User: The target is gamma-glutamylcyclotransferase from Alphaproteobacteria.

Target sequence: MRVPLYFAYGSNMDASAMAARCPRSRLIGRGRLAGYRTILMASGFVSVAPDRRMSVHGVLWDVAVGDVAALDRYEDVARGLYAKKNFAILREPVGSVHALTYVGGRPDLGAAPRGYFDGVIAAARAQALPGDYIDYLSGLPSIHQSGRRP

Starting minibinder: SDKELQEYMQSLVDVFKQMGEVPEKDIEEIEKAAKENDAAEFIKLAKEAGLMNAFSKEQLKFLEELAKQ

Predicted starting complex, target first:
Amino acid sequence: MRVPLYFAYGSNMDASAMAARCPRSRLIGRGRLAGYRTILMASGFVSVAPDRRMSVHGVLWDVAVGDVAALDRYEDVARGLYAKKNFAILREPVGSVHALTYVGGRPDLGAAPRGYFDGVIAAARAQALPGDYIDYLSGLPSIHQSGRRP
Amino acid sequence: SDKELQEYMQSLVDVFKQMGEVPEKDIEEIEKAAKENDAAEFIKLAKEAGLMNAFSKEQLKFLEELAKQ
């Protein structure tokens, strides 16, 4: 059975967390999901929504079969927090690949822990995602937050 | 090579299919151009369908350079 590449656009862009969670994973490079934008669900976890004008930026991982099981547990697929999807992901500098992607399911299920989204932003910066994309991400929680700390 | 170009265009068709609200007729014509390995027609049709925003400048330039071969 072939295991596709994995496209991470949230907390699993953090290489240290990913190495701990999926010890056999290997970073392939940056990718983007064209025609979608990143959103915050009511739970505070990230997902994607269609938007022809935008792209979701992230990174591609090569993962083992056991790593997929660990990802499914982390993403709480069994309870429907996230659902698995196979998207065509544009690679840098050129090309595209199909990759496992976790898309938010039930929008009210669970609650993102404090600092979760700050971690996503930090991971995006560490992966050198485009500055205008990071600016977009940074604006997502501002409606619900009065102060932002490092 | 012709095989690498065709595979690249076919992978881009998959991107277009998943973007939503792309008319089926446009997808069919673009996919036909990819199957025929007609990169010039592929690029023309993708531009006419308004799908260029899916490409980086580097990706479009790379595809255009391959089409000249």
């Amino acid at each position: 059975m072939r295991v596709p590449l994995y496209f991470a656009y949230g907390s699993n862009m953090d290489a240290s967390a990913m190495a701990a969670r999926c010890p056999r994973s290997r970073l392939i490079g940056r990718g983007r999901l064209a025609g979608y934008r990143t959103i915050l669900m009511a739970s505070g976890f990230v997902s994607v929504a269609p938007d022809r004008r935008m792209s979701v930026h992230g990174v591609l991982w090569d993962v083992a079969v056991g790593d997929v099981a660990a990802l499914d547990r982390y993403e709480d697929v069994a309870r429907g927090l996230y659902a698995k999807k196979n998207f065509a992901i544009l690679r840098e500098p050129v090309g595209s690949v199909h990759a496992l992607t976790y898309v938010g399911g039930r929008p009210d299920l669970g609650a993102a822990p404090r600092g979760y989204f700050d971690g996503v932003i930090a991971a995006a910066r560490a992966q050198a995602l485009p500055g205008d994309y990071i600016d977009y991400l940074s604006g997502l929680p501002s409606i619900h937050q009065s102060g932002r700390r490092p | 090579s012709d095989k690498e170009l065709q595979e690249y265009m076919q992978s881009l068709v998959d991107v277009f299919k998943q973007m939503g609200e792309v008319p089926e007729k446009d997808i069919e014509e673009i996919e036909k151009a990819a199957k025929e390995n007609d990169a010039a027609e592929f690029i023309k049709l993708a531009k006419e369908a308004g799908l260029m925003n899916a490409f980086s400048k580097e990706q479009l330039k790379f595809l255009e350079e391959l089409a000249k071969q």

Model: All structures and binding effects here are computed, not measured, and may be mistaken.

User: What do p.Ala49Arg, p.Leu51Met and p.Ala54Glu do to the binder?

Model: They are computed to be unfavorable, so the start remains the running best. Ala49 and Leu51 grazed target Arg52, and the backbone of loop residue Ala54 hydrogen-bonded to target Arg32. The variant has no reliable placement, leaving the cause unclear.

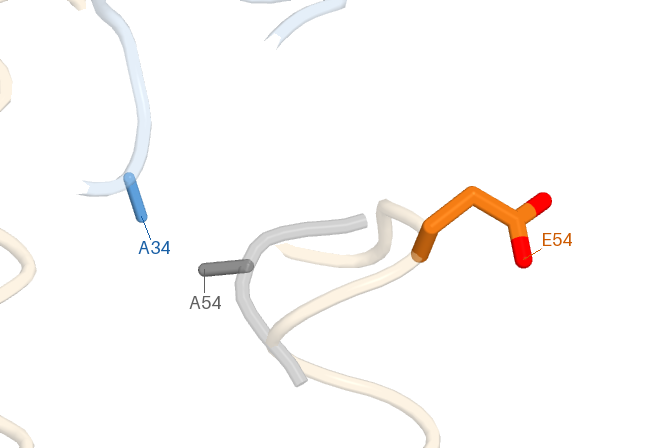
Position 54 near target Ala34, with p.Ala54Glu overlaid on the earlier pose: old side chain gray, new orange, target blue. These views use one predicted model apiece and draw its polar contacts as dashes; a bond that most other predictions lack is treated as absent in the text.

User: What about p.Met19Tyr, p.Phe62Tyr and p.Glu65Lys?

Model: This is a better predicted binder and becomes the running best. In helix 1, Tyr19 keeps methionine's packing against target Gly35 and Arg52 and adds Ala34, perhaps because a flat ring suits these small residues. Tyr62 still rests on target Val94, and position 65 stays off the interface. Binder Asn53 gains hydrogen bonds to target Arg32 and Arg52, while binder Glu21 loses one to Arg52. No mutation can be credited individually.

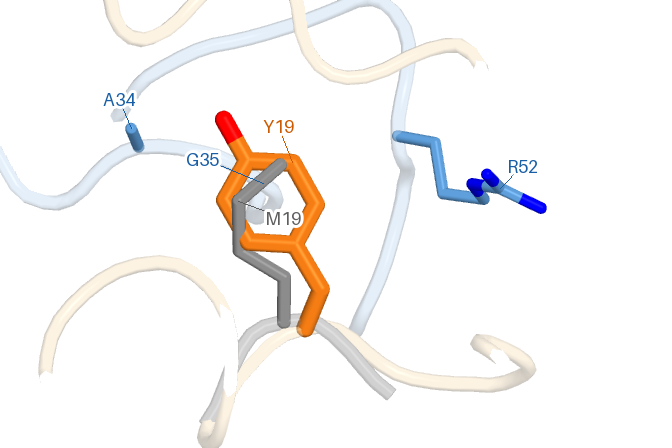
p.Met19Tyr beside target Ala34, Gly35 and Arg52.

User: And p.Ala54Val alone?

Model: It comes out behind in the prediction and is dropped. The backbone bond to target Arg32 survives, and binder Glu21 gains packing against target Arg52, so the contacts don't explain the decline.

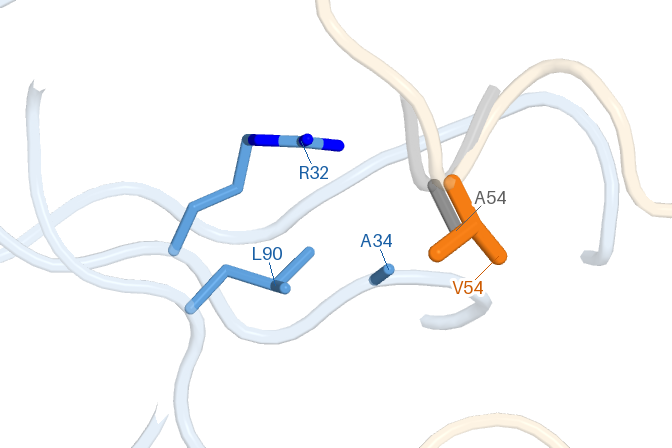
p.Ala54Val with target Arg32, Ala34 and Leu90.

User: How does the step with p.Ala49Gln, p.Gly50Gln and p.Ala54Trp fare?

Model: It is predicted to be very damaging. Gln49 retains a backbone bond to target Arg52, which position 50 no longer brushes. Trp54 adds contacts with target Ala34, Gly35 and Arg52, but binder Gln18, Tyr19 and Asn53 lose theirs with target Tyr36, Ala34 and Arg32, respectively. The bulky ring may displace its neighbors, or the loop may need glycine's flexibility.

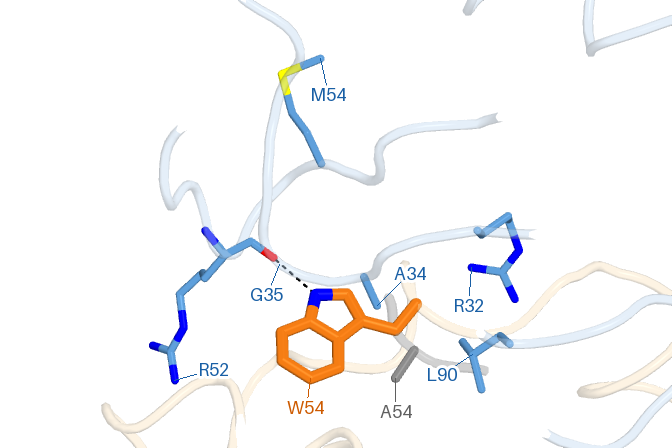
p.Ala54Trp among target Arg32, Ala34, Gly35, Arg52, Met54 and Leu90.

User: What happens with p.Ser11Thr, p.Ile30Leu, p.Met52Asp and p.Ala54Val?

Model: The prediction puts this set ahead, and all four enter the running best. Where Ser11 in helix 1 made a backbone bond to target Ser96, Thr11 packs along the strand at Ser96, Val97 and His98, plausibly helped by its extra methyl. Binder Tyr8 gains hydrogen bonds to target Gly95 and Ser96, though binder Asp14, Gln18 and Tyr19 each shed a contact. Leu30 and Asp52 make no lasting target contact. Val54 keeps its backbone bond but was unfavorable alone, so it may just be carried along.

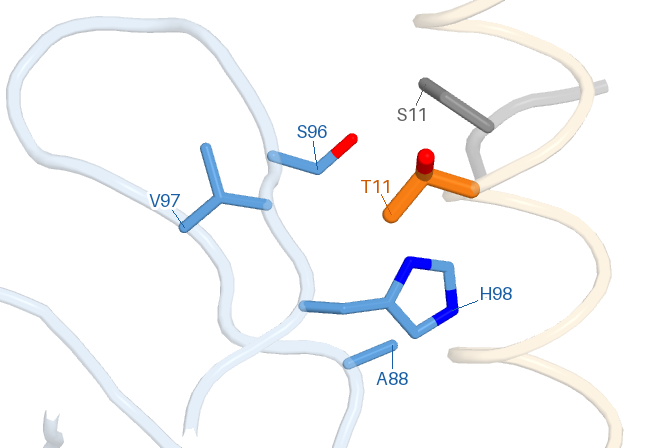
p.Ser11Thr with target Ala88, Ser96, Val97 and His98.

User: Next, p.Leu12Ile, p.Tyr19Met and p.Val54Ile?

Model: The result is a poorer predicted binder. Contacts at positions 12 and 54 are unchanged, but Met19 lacks the hydrogen bond that Tyr19 now makes to the backbone of target Arg52. Binder Glu21 also loses its packing and salt bridge with that arginine. These losses may outweigh Gln18's restored bond to target Tyr36.

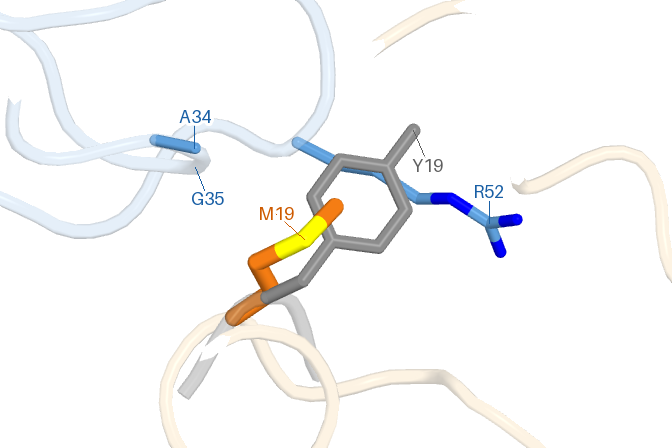
p.Tyr19Met beside target Ala34, Gly35 and Arg52.

User: And p.Tyr8Trp, p.Leu12Pro, p.Gln18Arg and p.Val54Ile?

Model: These are computed to be strongly unfavorable, and the model cannot place the binder with confidence. Tyr8 and Gln18 had hydrogen-bonded to the target backbone at Gly95 and Ala88. Proline could also disrupt helix 1, which carries both.

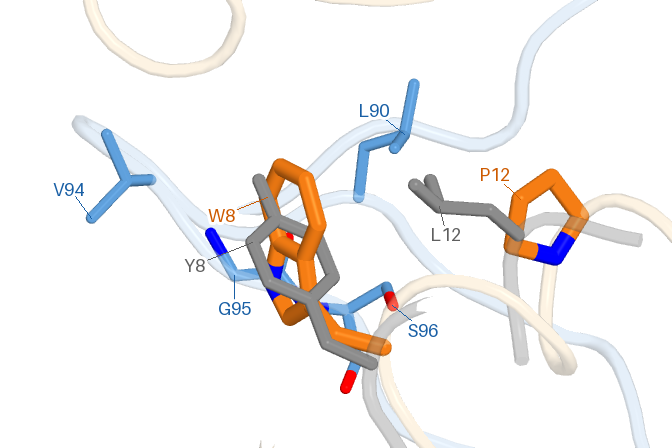
p.Tyr8Trp and p.Leu12Pro overlaid on the earlier pose, near target Leu90, Val94, Gly95 and Ser96.

User: What of p.Gly20Ala, p.Val54Thr, p.Phe55Met and p.Glu58Lys?

Model: This step falls far behind in the prediction. Ala20 still skims target Arg52, and Thr54 keeps the backbone bond. Met55 loses phenylalanine's faint touch on target Arg32, Lys58 loosens the packing on target Pro93, and binder Glu21 stops packing against Arg52. Such modest changes don't fully explain the drop.

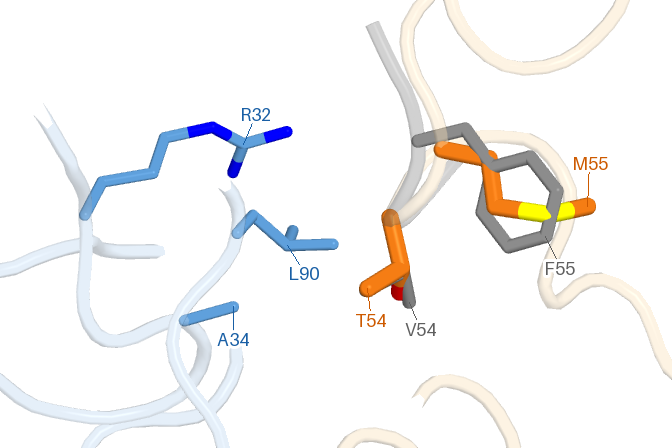
p.Val54Thr and p.Phe55Met with target Arg32, Ala34 and Leu90.

User: How about p.Leu12Phe, p.Glu21Pro and p.Phe55Ile?

Model: They make a much poorer predicted binder. Phe12 and Ile55 both gain packing on target Leu90, but Pro21 cannot form glutamate's salt bridge with target Arg52, and binder Tyr19 loses its bond there too. The added hydrophobic contact apparently fails to compensate.

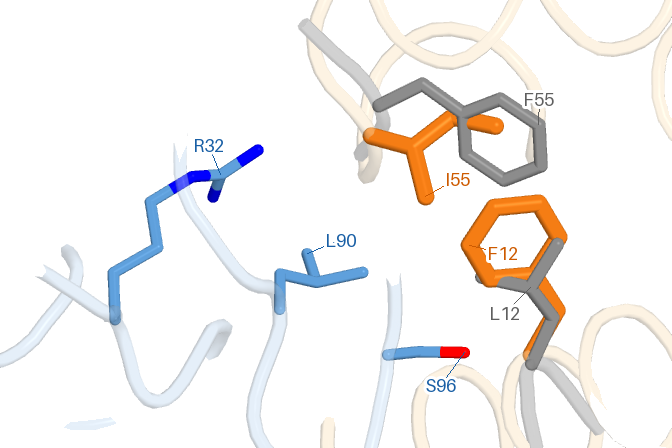
p.Leu12Phe and p.Phe55Ile with target Arg32, Leu90 and Ser96.

User: Does p.Glu28Lys matter?

Model: It is predicted to be tolerated, with about the same result, and is not kept. Neither side chain at this helix 2 position steadily touches the target.

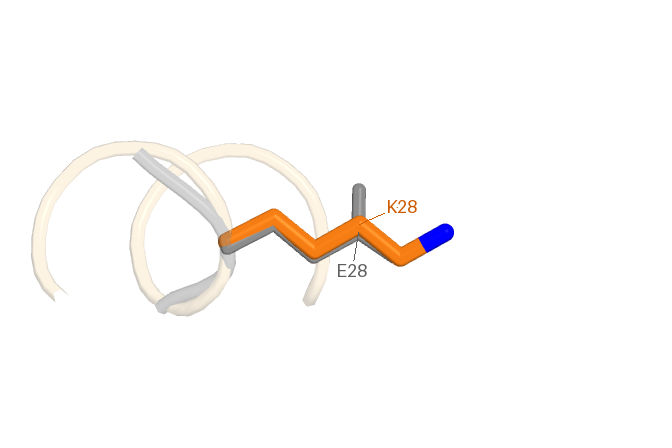
p.Glu28Lys, with no target residue close enough to draw.

User: And p.Tyr19His?

Model: This single mutation is computed to be highly unfavorable. His19 preserves the packing on target Gly35 and Arg52 and the bond to Arg52's backbone, and even adds Ala34. The contacts don't account for the loss, although the smaller, more polar ring may cover this patch less well.

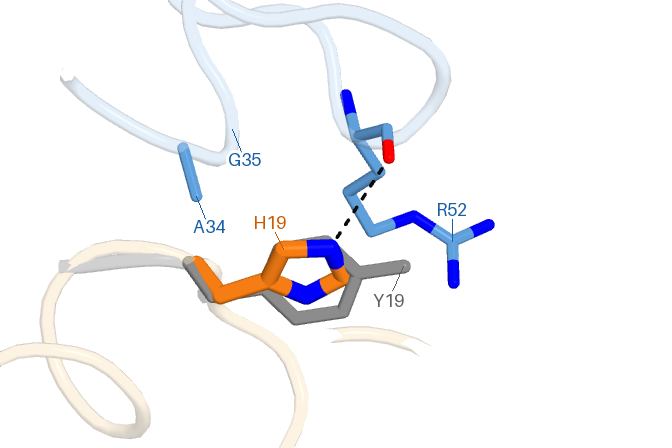
p.Tyr19His beside target Ala34, Gly35 and Arg52.

User: What follows from p.Tyr8Trp, p.Gly20Leu, p.Glu21Tyr and p.Phe55Thr?

Model: Heavy damage is predicted, with no dependable bound structure. The set removes both Tyr8's hydroxyl near target Gly95 and Glu21's charge beside target Arg52, either of which could matter.

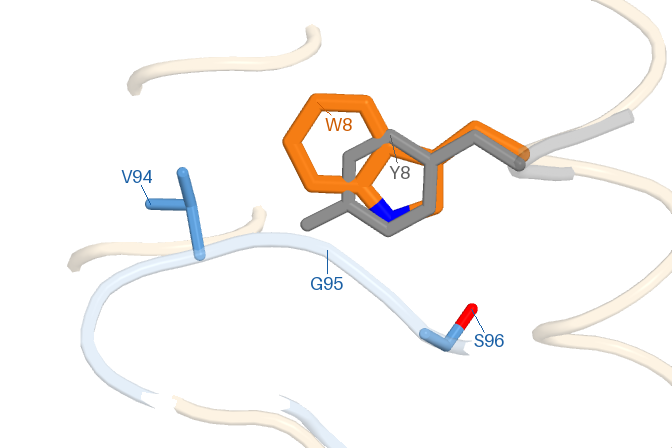
p.Tyr8Trp near target Val94, Gly95 and Ser96.

User: And p.Asp14Thr, p.Glu21Leu, p.Phe55Tyr and p.Glu58Asp?

Model: The variant comes out far behind in the prediction, its position uncertain. Asp14 had hydrogen-bonded to target His98, and Glu58 had leaned on target Pro93. Leucine cannot pair with target Arg52 as Glu21 did, but the blame cannot be apportioned.

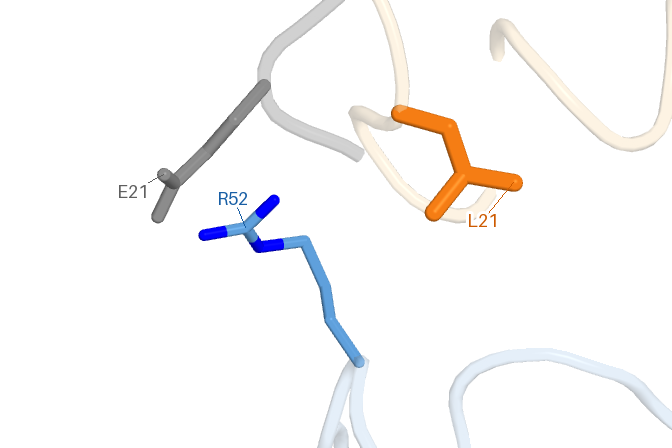
p.Glu21Leu overlaid on the earlier pose, beside target Arg52.

User: What does p.Ser56Val do?

Model: It is predicted to be severely damaging. Ser56 only grazed target Arg32 and Pro93, yet with valine no convincing complex emerges. Just before helix 4, serine may cap the helix, which valine's side chain cannot do.

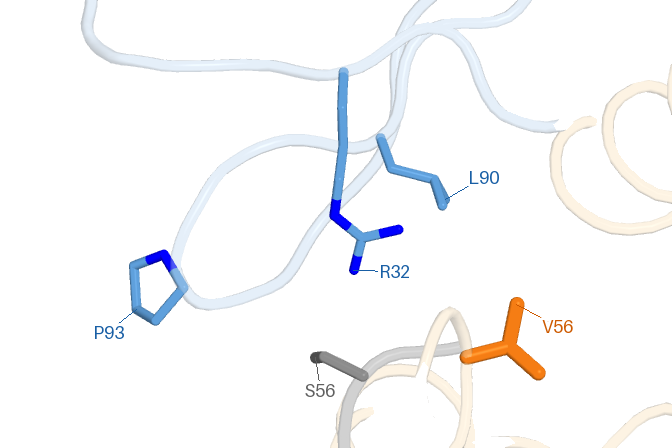
p.Ser56Val near target Arg32, Leu90 and Pro93.

User: And p.Lys68Glu?

Model: It is computed to be roughly neutral, and the running best stands. This end of helix 4 has no stable target contact with either charge.

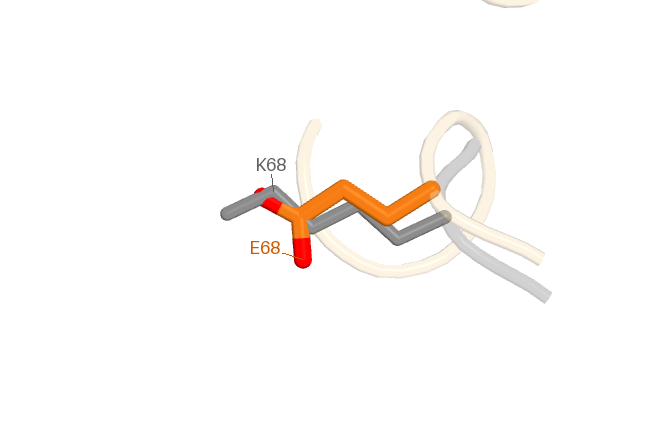
p.Lys68Glu, with no target residue near enough to show.

User: What about p.Tyr8Lys, p.Asp14Tyr and p.Gln18Glu?

Model: Predicted binding is far poorer, and no trustworthy arrangement is found. All three original residues hydrogen-bonded from helix 1, to target Gly95, His98 and Ala88 respectively, so the helix may lose several anchors at once.

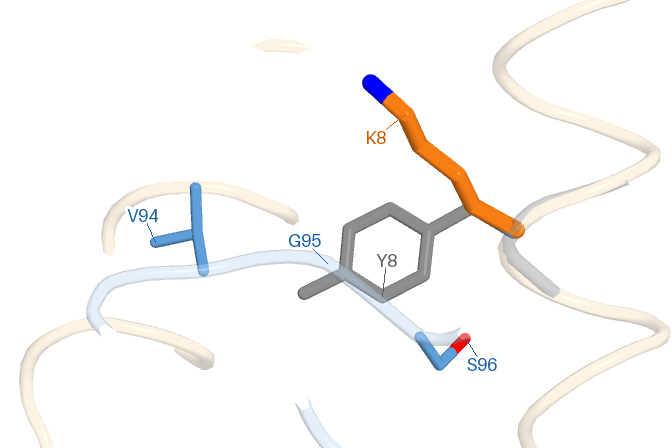
p.Tyr8Lys overlaid on the earlier pose, near target Val94, Gly95 and Ser96.

User: And p.Phe55Leu?

Model: It is predicted to be advantageous and joins the running best. Phe55 only brushed target Arg32, whereas Leu55 packs against target Leu90, suggesting a better hydrophobic fit. Ile55 reached Leu90 too, but its accompanying mutations may have masked any benefit.

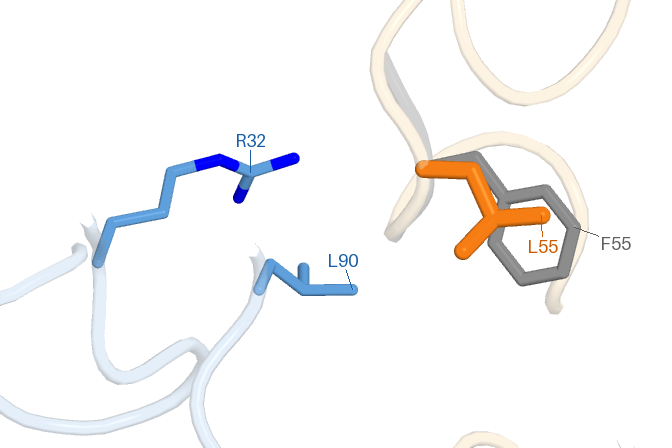
p.Phe55Leu with target Arg32 and Leu90.

User: Which design is best overall?

Model: That one, a far better predicted binder than the start, with a confidently modelled interface: SDKELQEYMQTLVDVFKQYGEVPEKDIEELEKAAKENDAAEFIKLAKEAGLDNVLSKEQLKYLEKLAKQ

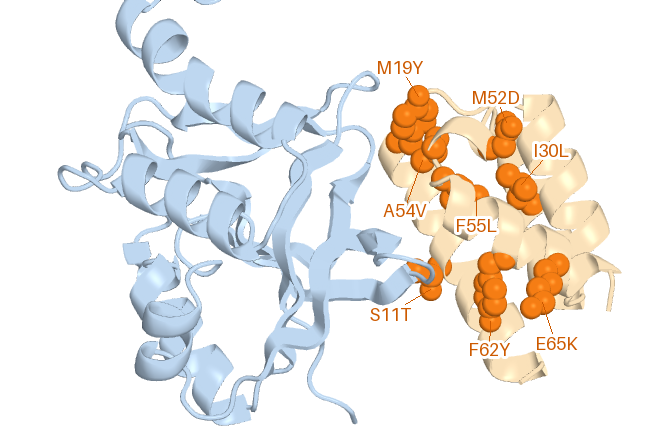
The final complex, target pale blue and binder pale orange, with side chains that differ from the start as orange spheres.

User: What does this target want from a binder?

Model: The predictions favor a helix lying along the target's strands: Tyr8 at target Gly95 and Ser96, Thr11 along Ser96 to His98, Asp14 bonding to His98, a small hydrophobic Val15 on Ala88 and Leu90, and Gln18 bonding to Ala88's backbone. Around target Arg52, they favor tyrosine at binder position 19 and an acidic Glu21. Binder Leu55 covers target Leu90, Val54's backbone holds Arg32, Gln59 bonds to the backbone of Arg91 and Gly95, and Tyr62 rests on Val94.

The clearest things to avoid in the binder are histidine at 19 and valine at 56, each predicted to be very damaging alone. Replacing Tyr8 or Glu21, putting proline in helix 1 and adding bulk at 54 also look unfavorable, though that evidence comes mostly from combined mutations. Charge reversals at 28 and 68 make little predicted difference.